A tyrosine, carrying its broad aromatic ring on a short helical stretch, was the most distinctive residue of the site studied here on a Pseudomonas toxin of the YafO family (type II toxin-antitoxin system). The binder was an 80-residue helical miniprotein. All structures and effects were obtained by computation, not by experiment.

Target sequence: MPVQVEIHPDLRADIQSALANYPFTIDQLKADFAACMESGGLKIPSYMGCDQPYHEPAAARSGQLRHIHIALPPQTFKEKVCQAYRKCDKSLPHLDAALVYVQGELYEDRYMILAFFAPNAHDKAKVDAVMTRLGVLAKKFRDQN

Starting binder sequence: MSYEELKAKFIKRKRELKEMIKEFEKFLEDFLNYPDPDPSDPEYQDMAEDLKEAFLDVIDSVKIVKKAKKKLEEAEKKEK

Co-folded model of the target and the binder:
Amino acid sequence: MPVQVEIHPDLRADIQSALANYPFTIDQLKADFAACMESGGLKIPSYMGCDQPYHEPAAARSGQLRHIHIALPPQTFKEKVCQAYRKCDKSLPHLDAALVYVQGELYEDRYMILAFFAPNAHDKAKVDAVMTRLGVLAKKFRDQN
Amino acid sequence: MSYEELKAKFIKRKRELKEMIKEFEKFLEDFLNYPDPDPSDPEYQDMAEDLKEAFLDVIDSVKIVKKAKKKLEEAEKKEK
Repeated sequence: MPVQVEIHPDLRADIQSALANYPFTIDQLKADFAACMESGGLKIPSYMGCDQPYHEPAAARSGQLRHIHIALPPQTFKEKVCQAYRKCDKSLPHLDAALVYVQGELYEDRYMILAFFAPNAHDKAKVDAVMTRLGVLAKKFRDQN
Repeated sequence: MSYEELKAKFIKRKRELKEMIKEFEKFLEDFLNYPDPDPSDPEYQDMAEDLKEAFLDVIDSVKIVKKAKKKLEEAEKKEK
């Protein structure tokens, strides 16, 4: 089933700014993410890894925010490593990145990309004000999808 | 999604759950083997937080497996 992926219009500039120091384009990430989700996670680019929810703060949990670990070039996740083990090492903050997204509630083929955290994605995810805003936006997407 | 795609997805989700449980067990073992456990020790507190997060990830994976199983069962009924 083809998936529909949006970039939140109010967050697009922030996402592009986060990508500025990396050889990813926003359109490439969107296309690769869509292909990954269309396969149900069976075909995953070597730079995309573990897919996990955010558990805190309450707004992020309520909004069902999720993230995919990203291997920052020239790094890739080893091809034979199970997706569940493709995790960024938080003790190596310069290699720590994540793509933040939400899936629709009623329309499971609809997704929205909300952020690209790089570098130091684990610490960026600890900023309650940022995560609360993303969680609220994610919930709004889920309420409408 | 076709029945075969739903079946492959269900199998993948079950495998992922198994791996999340293994990860939780690793954190649990590290936590249990920590010398001189002290709730005020920042390193011990970090281990406890890692263990909590690993447990919550297992719970998330269980929910995902249950959803994938339900979709597969619905597809099986349509095949009959």

In the starting model, binder helix 1 ran from the target's G41–L42 loop to that tyrosine, Y85. Helix 2 lay along the target's Q52, P53, H55 and R66, with salt bridges reaching as far as E108. Each mutant was built on the working design, initially the starting binder, and compared with it. Replacement positions always refer to the binder.

The first mutant combined E to V at position 16, E to L at position 23 and D to T at position 60, and was disfavored by the calculation. It could not be placed reliably on the target. In helix 1, E16 had grazed the target's Q83 and A84, and E23 had rested on Y85. In helix 2, D60 had formed a salt bridge with the target's R66, which neutral threonine could not reproduce.

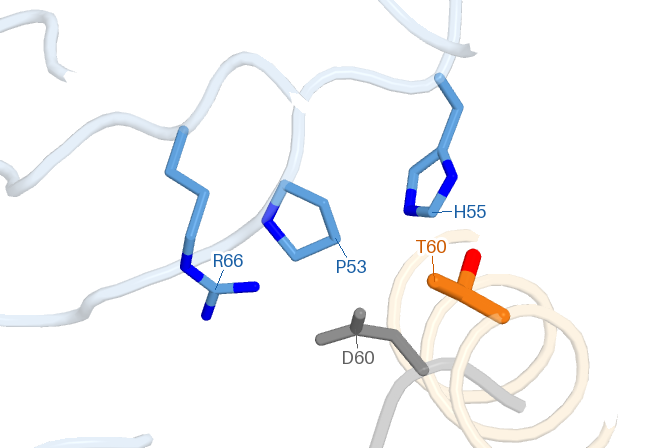
D to T at position 60 near target P53, H55 and R66, with the old side chain gray, the new one orange and target residues blue. Here and below, any dashes link polar atoms that lie close in one sampled model; the text goes by what most predictions agree on, which may be fewer bonds.

K to M at position 12 with K to Y at position 52 was predicted to impair binding, and the pose became uncertain. K12 had hydrogen-bonded to the target's Q83 and G41 backbone, while K52 in helix 2 had paired with the target's E56. Methionine lacks a side-chain donor and tyrosine a positive charge, so either loss may have mattered.

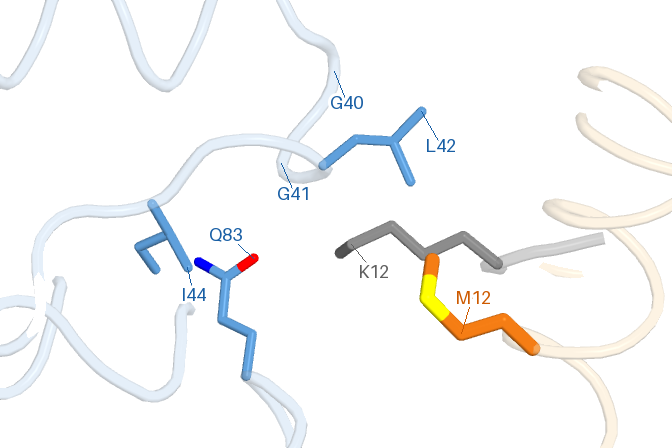
K to M at position 12 beside target G41, L42 and Q83.

The calculation disfavored M to E at position 20, E to Q at position 53 and L to N at position 56, made together. No dependable complex emerged. M20 of helix 1 and E53 of helix 2 had been marginal contacts, but L56 had lain against the target's H55 ring, which a small polar amide would probably cover less well.

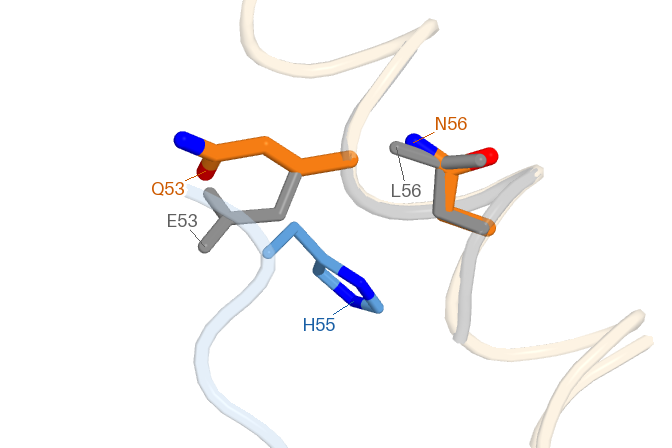
L to N at position 56 and E to Q at position 53 near target H55, overlaid on the earlier design's pose.

For D to E at position 60 with K to N at position 67, binding was predicted to be impaired, with no clear docking arrangement. Both replacements affected helix 2 salt bridges. Asparagine removed the charge facing the target's E108, while glutamate kept the charge facing R66 but on a longer side chain, possibly spoiling the geometry.

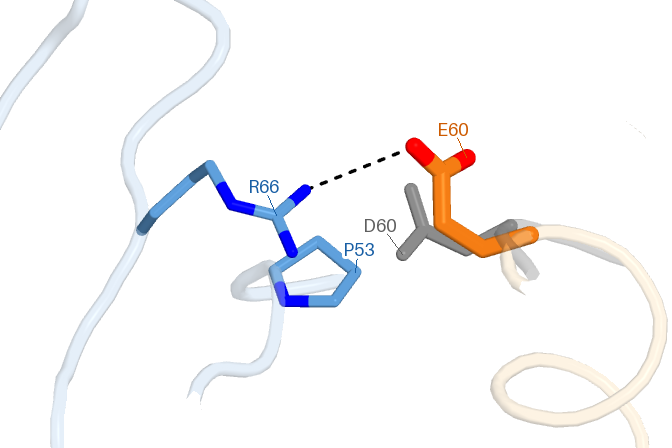
D to E at position 60 with target P53 and R66.

A mutant carrying L to Q at position 56 and D to L at position 60 was disfavored and had no trustworthy modelled pose. It put a polar group where leucine had covered the target's H55 and a hydrocarbon where aspartate had met R66, plausibly mismatching both patches.

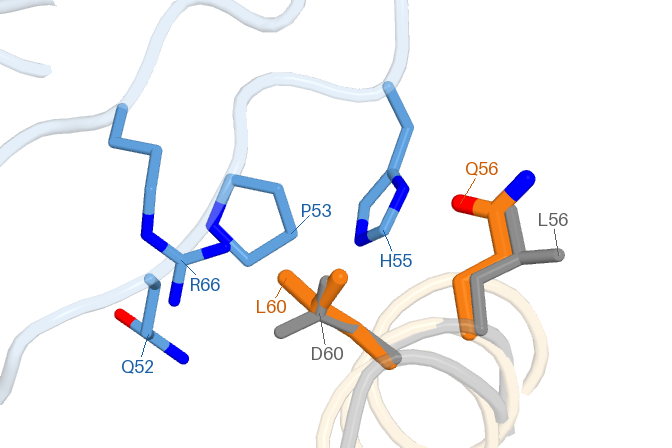
D to L at position 60 and L to Q at position 56 near target P53, H55 and R66, overlaid on the earlier design's pose.

K to H at position 12, E to Y at position 19 and E to F at position 23 were together predicted to improve binding greatly, giving a new working design. H12 kept the hydrogen bond to the target's G41 backbone and the contact with L42, though not the bond to Q83. Y19 lay against the target's C82 and Y85, and F23 against Y85 and K87. Binder K9 and E16 also gained hydrogen bonds to the target backbone at E38 and Q83, respectively. Aromatic rings probably suited the surface around Y85 better than glutamates had, although no replacement was isolated.

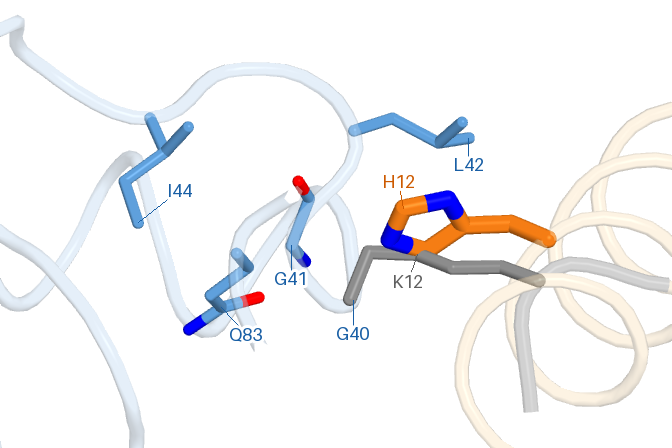
K to H at position 12 beside target G41, L42 and Q83.

The combination of R to E at position 13, E to F at position 16 and Y to F at position 19 was strongly disfavored. Position 13 in helix 1 remained peripheral, and F19 still met the target's C82 and Y85. F16 touched the target's C50, Q83 and A84 but could not make E16's hydrogen bonds to the Q83 and A84 backbone. Binder K9 and H12 also switched hydrogen-bond partners, suggesting that the helix had been displaced.

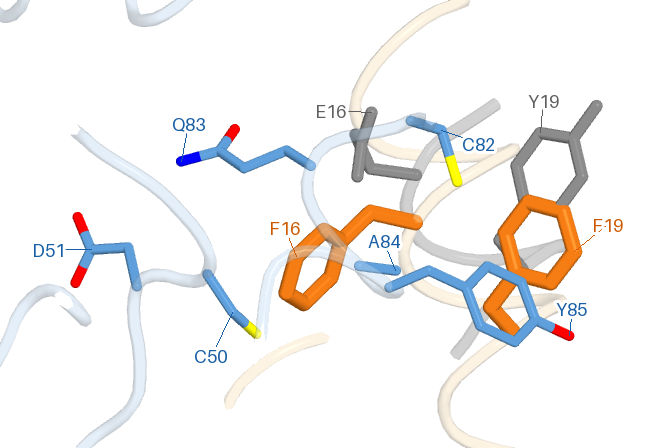
E to F at position 16 and Y to F at position 19 among target C50, C82, Q83, A84 and Y85.

K to M at position 9, R to S at position 13 and D to L at position 57 were jointly predicted to impair binding severely. The model no longer settled on a credible pose. K9 in helix 1 had bonded to the target's E38 backbone, and D57 in helix 2 to Q52 and H55. Leucine could offer those polar side chains no hydrogen bonds, which was one possible cause.

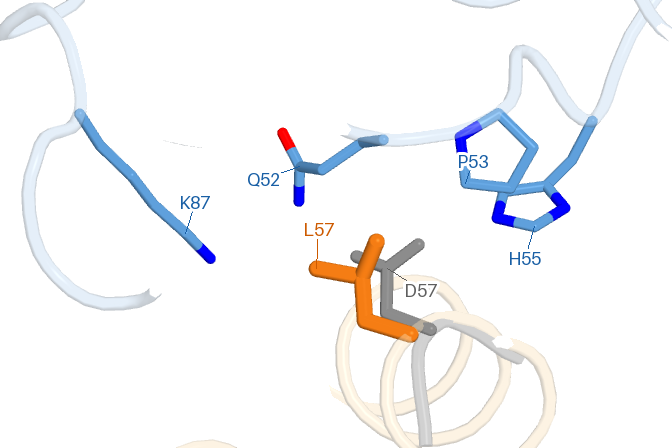
D to L at position 57 near target Q52, P53 and H55, overlaid on the earlier design's pose.

The calculation strongly disfavored K to F at position 9 combined with Y to K at position 19 and D to E at position 60. The binder's placement was unresolved. The mutant brought a bulky ring to the target's S39–G40 turn, removed a ring from Y85 and lengthened the acid facing R66, and any of these might have been responsible.

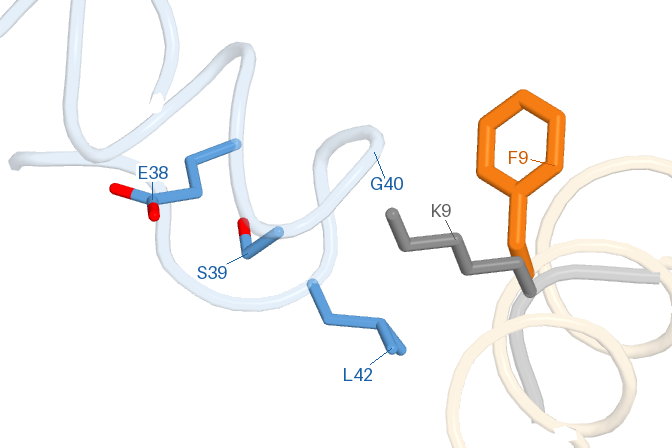
K to F at position 9 near target E38, S39, G40 and L42, overlaid on the earlier design's pose.

K to I at position 9 with E to H at position 49 was favored by the calculation and was carried forward. I9 gave up the hydrogen bond to the target's E38 but nestled against S39, G40 and L42. Since methionine and phenylalanine had appeared here in disfavored mutants, its compact, branched shape may have counted for more than hydrophobicity alone. H49 in helix 2 only brushed the target's E56, but it removed a negative charge from that acid's vicinity.

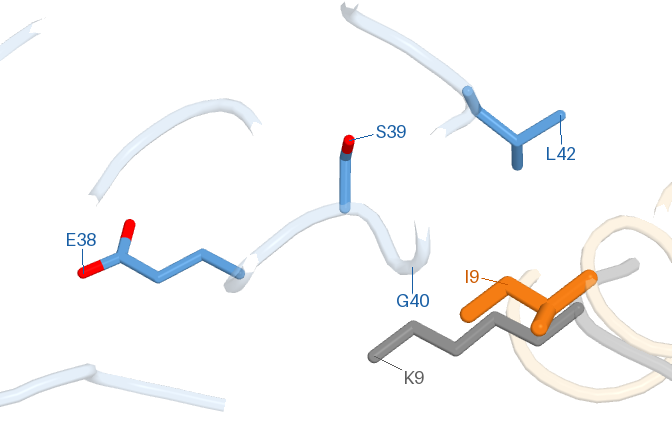
K to I at position 9 with target E38, S39, G40 and L42.

A to I at position 8, F to W at position 23 and D to T at position 57 left predicted binding essentially unchanged and were not retained. I8 in helix 1 made fuller contact with the target's L42, and W23 met Y85 and K87 as phenylalanine had. T57 kept the hydrogen bond to the target's Q52 but lost that to H55. Gains and losses may have cancelled.

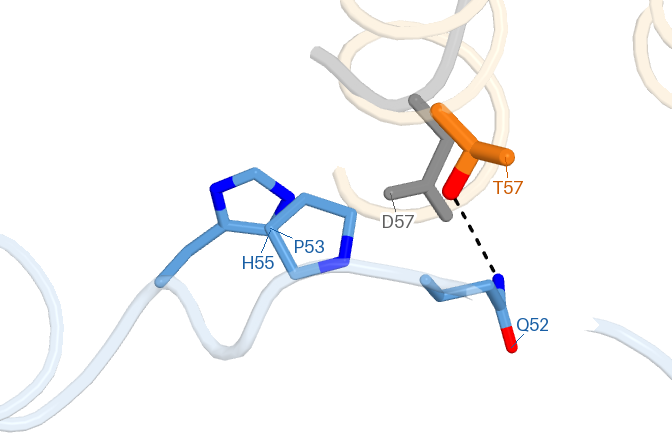
D to T at position 57 beside target Q52, P53 and H55.

A large impairment of binding was predicted for R to Y at position 13, F to Y at position 23 and D to V at position 60. Y13 preserved the hydrogen bond that R13 by then made to the target's G40 backbone, and Y23 kept its predecessor's partners. V60 still touched the target's P53 but lost the R66 salt bridge, the likeliest cause. Binder I9 and H12 also lost contacts with the target's S39 and G41, respectively.

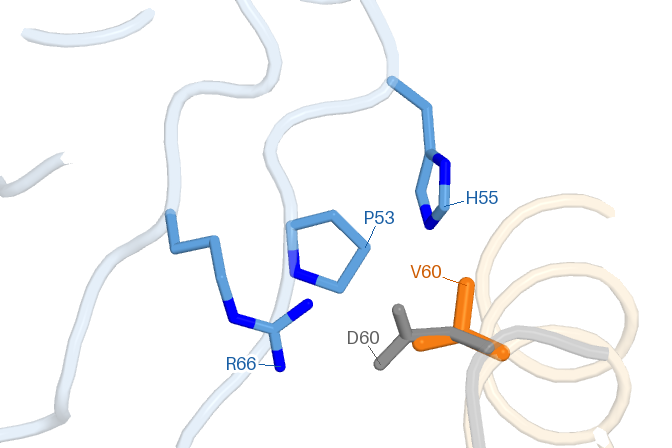
D to V at position 60 with target P53, H55 and R66.

When E to Y at position 16 accompanied D to V at position 60, the mutant was heavily disfavored. Y16 reached the target's D51 backbone at the expense of the bonds to Q83 and A84, and binder H12 traded its bond to G41 for one to Q83. The target's R66 again lost its salt bridge, a recurrence that pointed toward D60 without excluding a penalty for bulk at position 16.

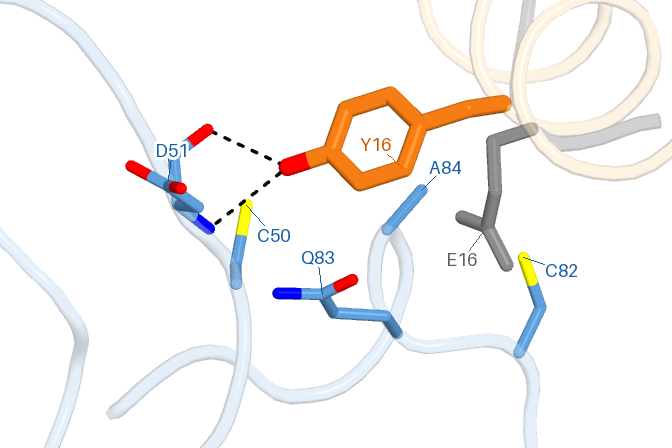
E to Y at position 16 among target C50, D51, Q83 and A84.

E to N at position 16 and M to D at position 20 were together predicted to improve binding, and the mutant became the working design. N16 lost the bond to the target's Q83 but kept that to the A84 backbone, while D20 made only glancing contact with Q52 and A84, where methionine had rested on A84. Binder H12 gained a hydrogen bond to the target's Q83, and R15 came against C82. The shorter side chains may have let helix 1 seat more closely.

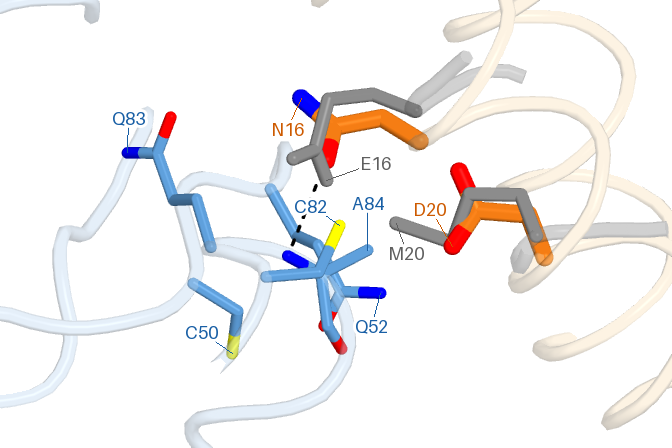
E to N at position 16 and M to D at position 20 near target Q52, C82, Q83 and A84.

The calculation was indifferent to E to T at position 5 with K to M at position 22, so the working design stood. Both lay in helix 1, where position 5 only skimmed the target's L42 and position 22 had no lasting partner before or after. Binder A8 gained contact with L42 as I9 lost contact with the target's S39.

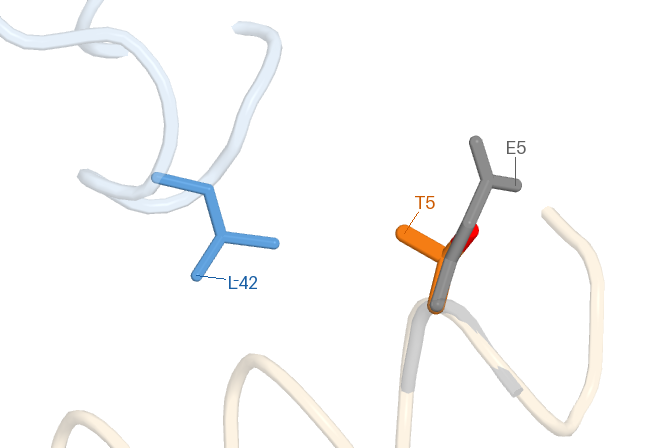
E to T at position 5 beside target L42.

I to L at position 9, R to T at position 13 and E to D at position 53 formed a mutant that was disfavored. L9 kept contact with the target's G40 but not S39 or L42, consistent with a preference for isoleucine's shape. T13 no longer reached the G40 backbone. D53, like the glutamate, lay on the target's H55 and close to the similarly charged E56.

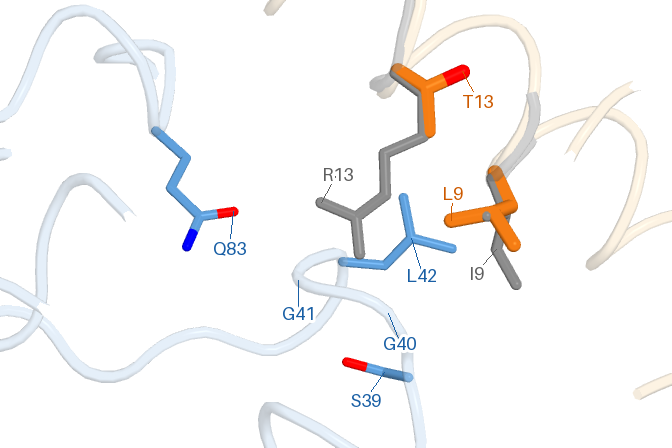
I to L at position 9 and R to T at position 13 with target S39, G40, G41 and L42.

D to N at position 60 with K to H at position 67 was predicted to impair binding markedly. N60 still met the target's P53, but the salt bridges to R66 and E108 both gave way to hydrogen bonds. Because asparagine is nearly the same shape as aspartate, this suggested that charge mattered at one or both positions.

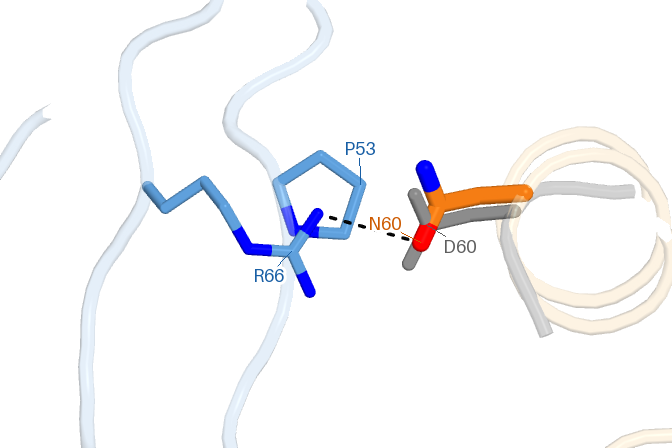
D to N at position 60 with target P53 and R66.

The calculation disfavored the pairing of E to A at position 53 and D to E at position 57. A53 removed a likely repulsion with the target's E56 but lost most of its contact with H55. E57 touched the target's Q52 without hydrogen-bonding to it or to H55, presumably because the longer side chain misplaced the carboxylate.

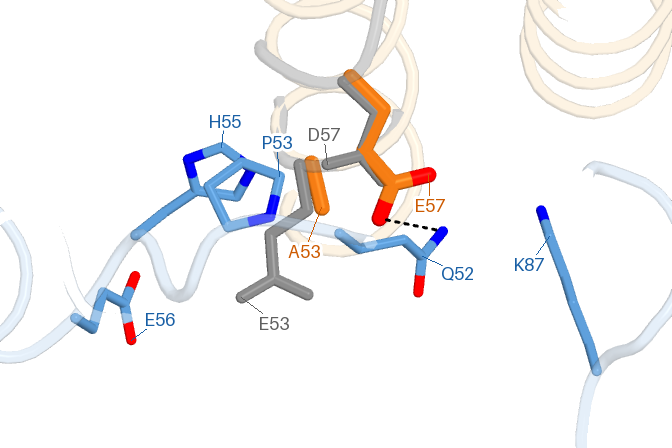
D to E at position 57 and E to A at position 53 near target Q52, H55 and E56.

R to I at position 13 together with E to W at position 53 was predicted to impair binding. W53 spread over the target's Y54, H55 and E56 and donated a hydrogen bond to E56, whereas I13 lost the bond to the G40 backbone. That loss may have outweighed the new packing, but the contacts alone did not settle the matter.

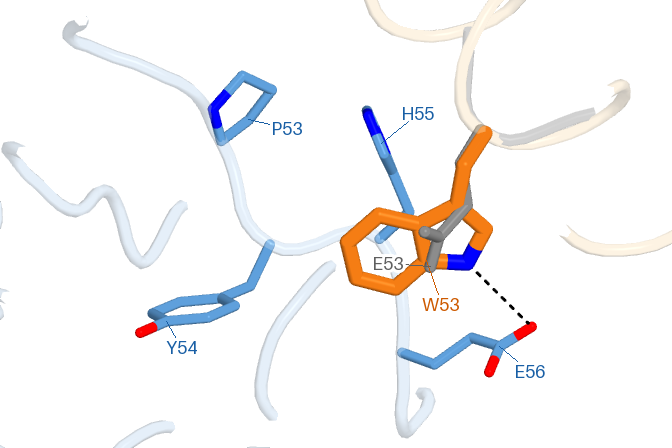
E to W at position 53 against target Y54, H55 and E56.

The best design overall was therefore the working design that acquired N16 and D20, having already gained I9, H12, Y19, F23 and H49. It was strongly favored over the starting binder, and its interface was modelled with confidence, including a hydrogen bond from H49 to the target's E56.

Final binder sequence: MSYEELKAIFIHRKRNLKYDIKFFEKFLEDFLNYPDPDPSDPEYQDMAHDLKEAFLDVIDSVKIVKKAKKKLEEAEKKEK

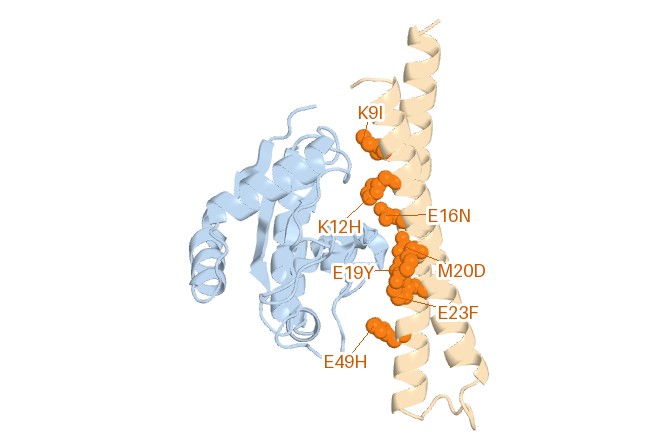
The whole final complex, with the target pale blue, the binder pale orange and side chains that differ from the start shown as orange spheres.

Because replacements came in groups, the preferences at single positions remained inferences. On helix 1, the predictions favored isoleucine at position 9 against the target's S39, G40 and L42, and hydrogen-bond donors at 12 and 13 for the exposed loop backbone. They also favored short polar residues at 16 and 20 near the target's A84, and aromatic rings at 19 and 23 for Y85 and K87. On helix 2, they favored histidine at 49 beside the target's E56, glutamate at 53 and leucine at 56 over H55, aspartate at 57 for Q52 and H55, aspartate at 60 for R66, and lysine at 67 for E108. The changes to avoid, by these predictions, were bulky rings at 9 or 16, a longer acid at 57 or 60, loss of the charge at 67 and, most consistently, any loss of D60, which was never replaced without the mutant being disfavored.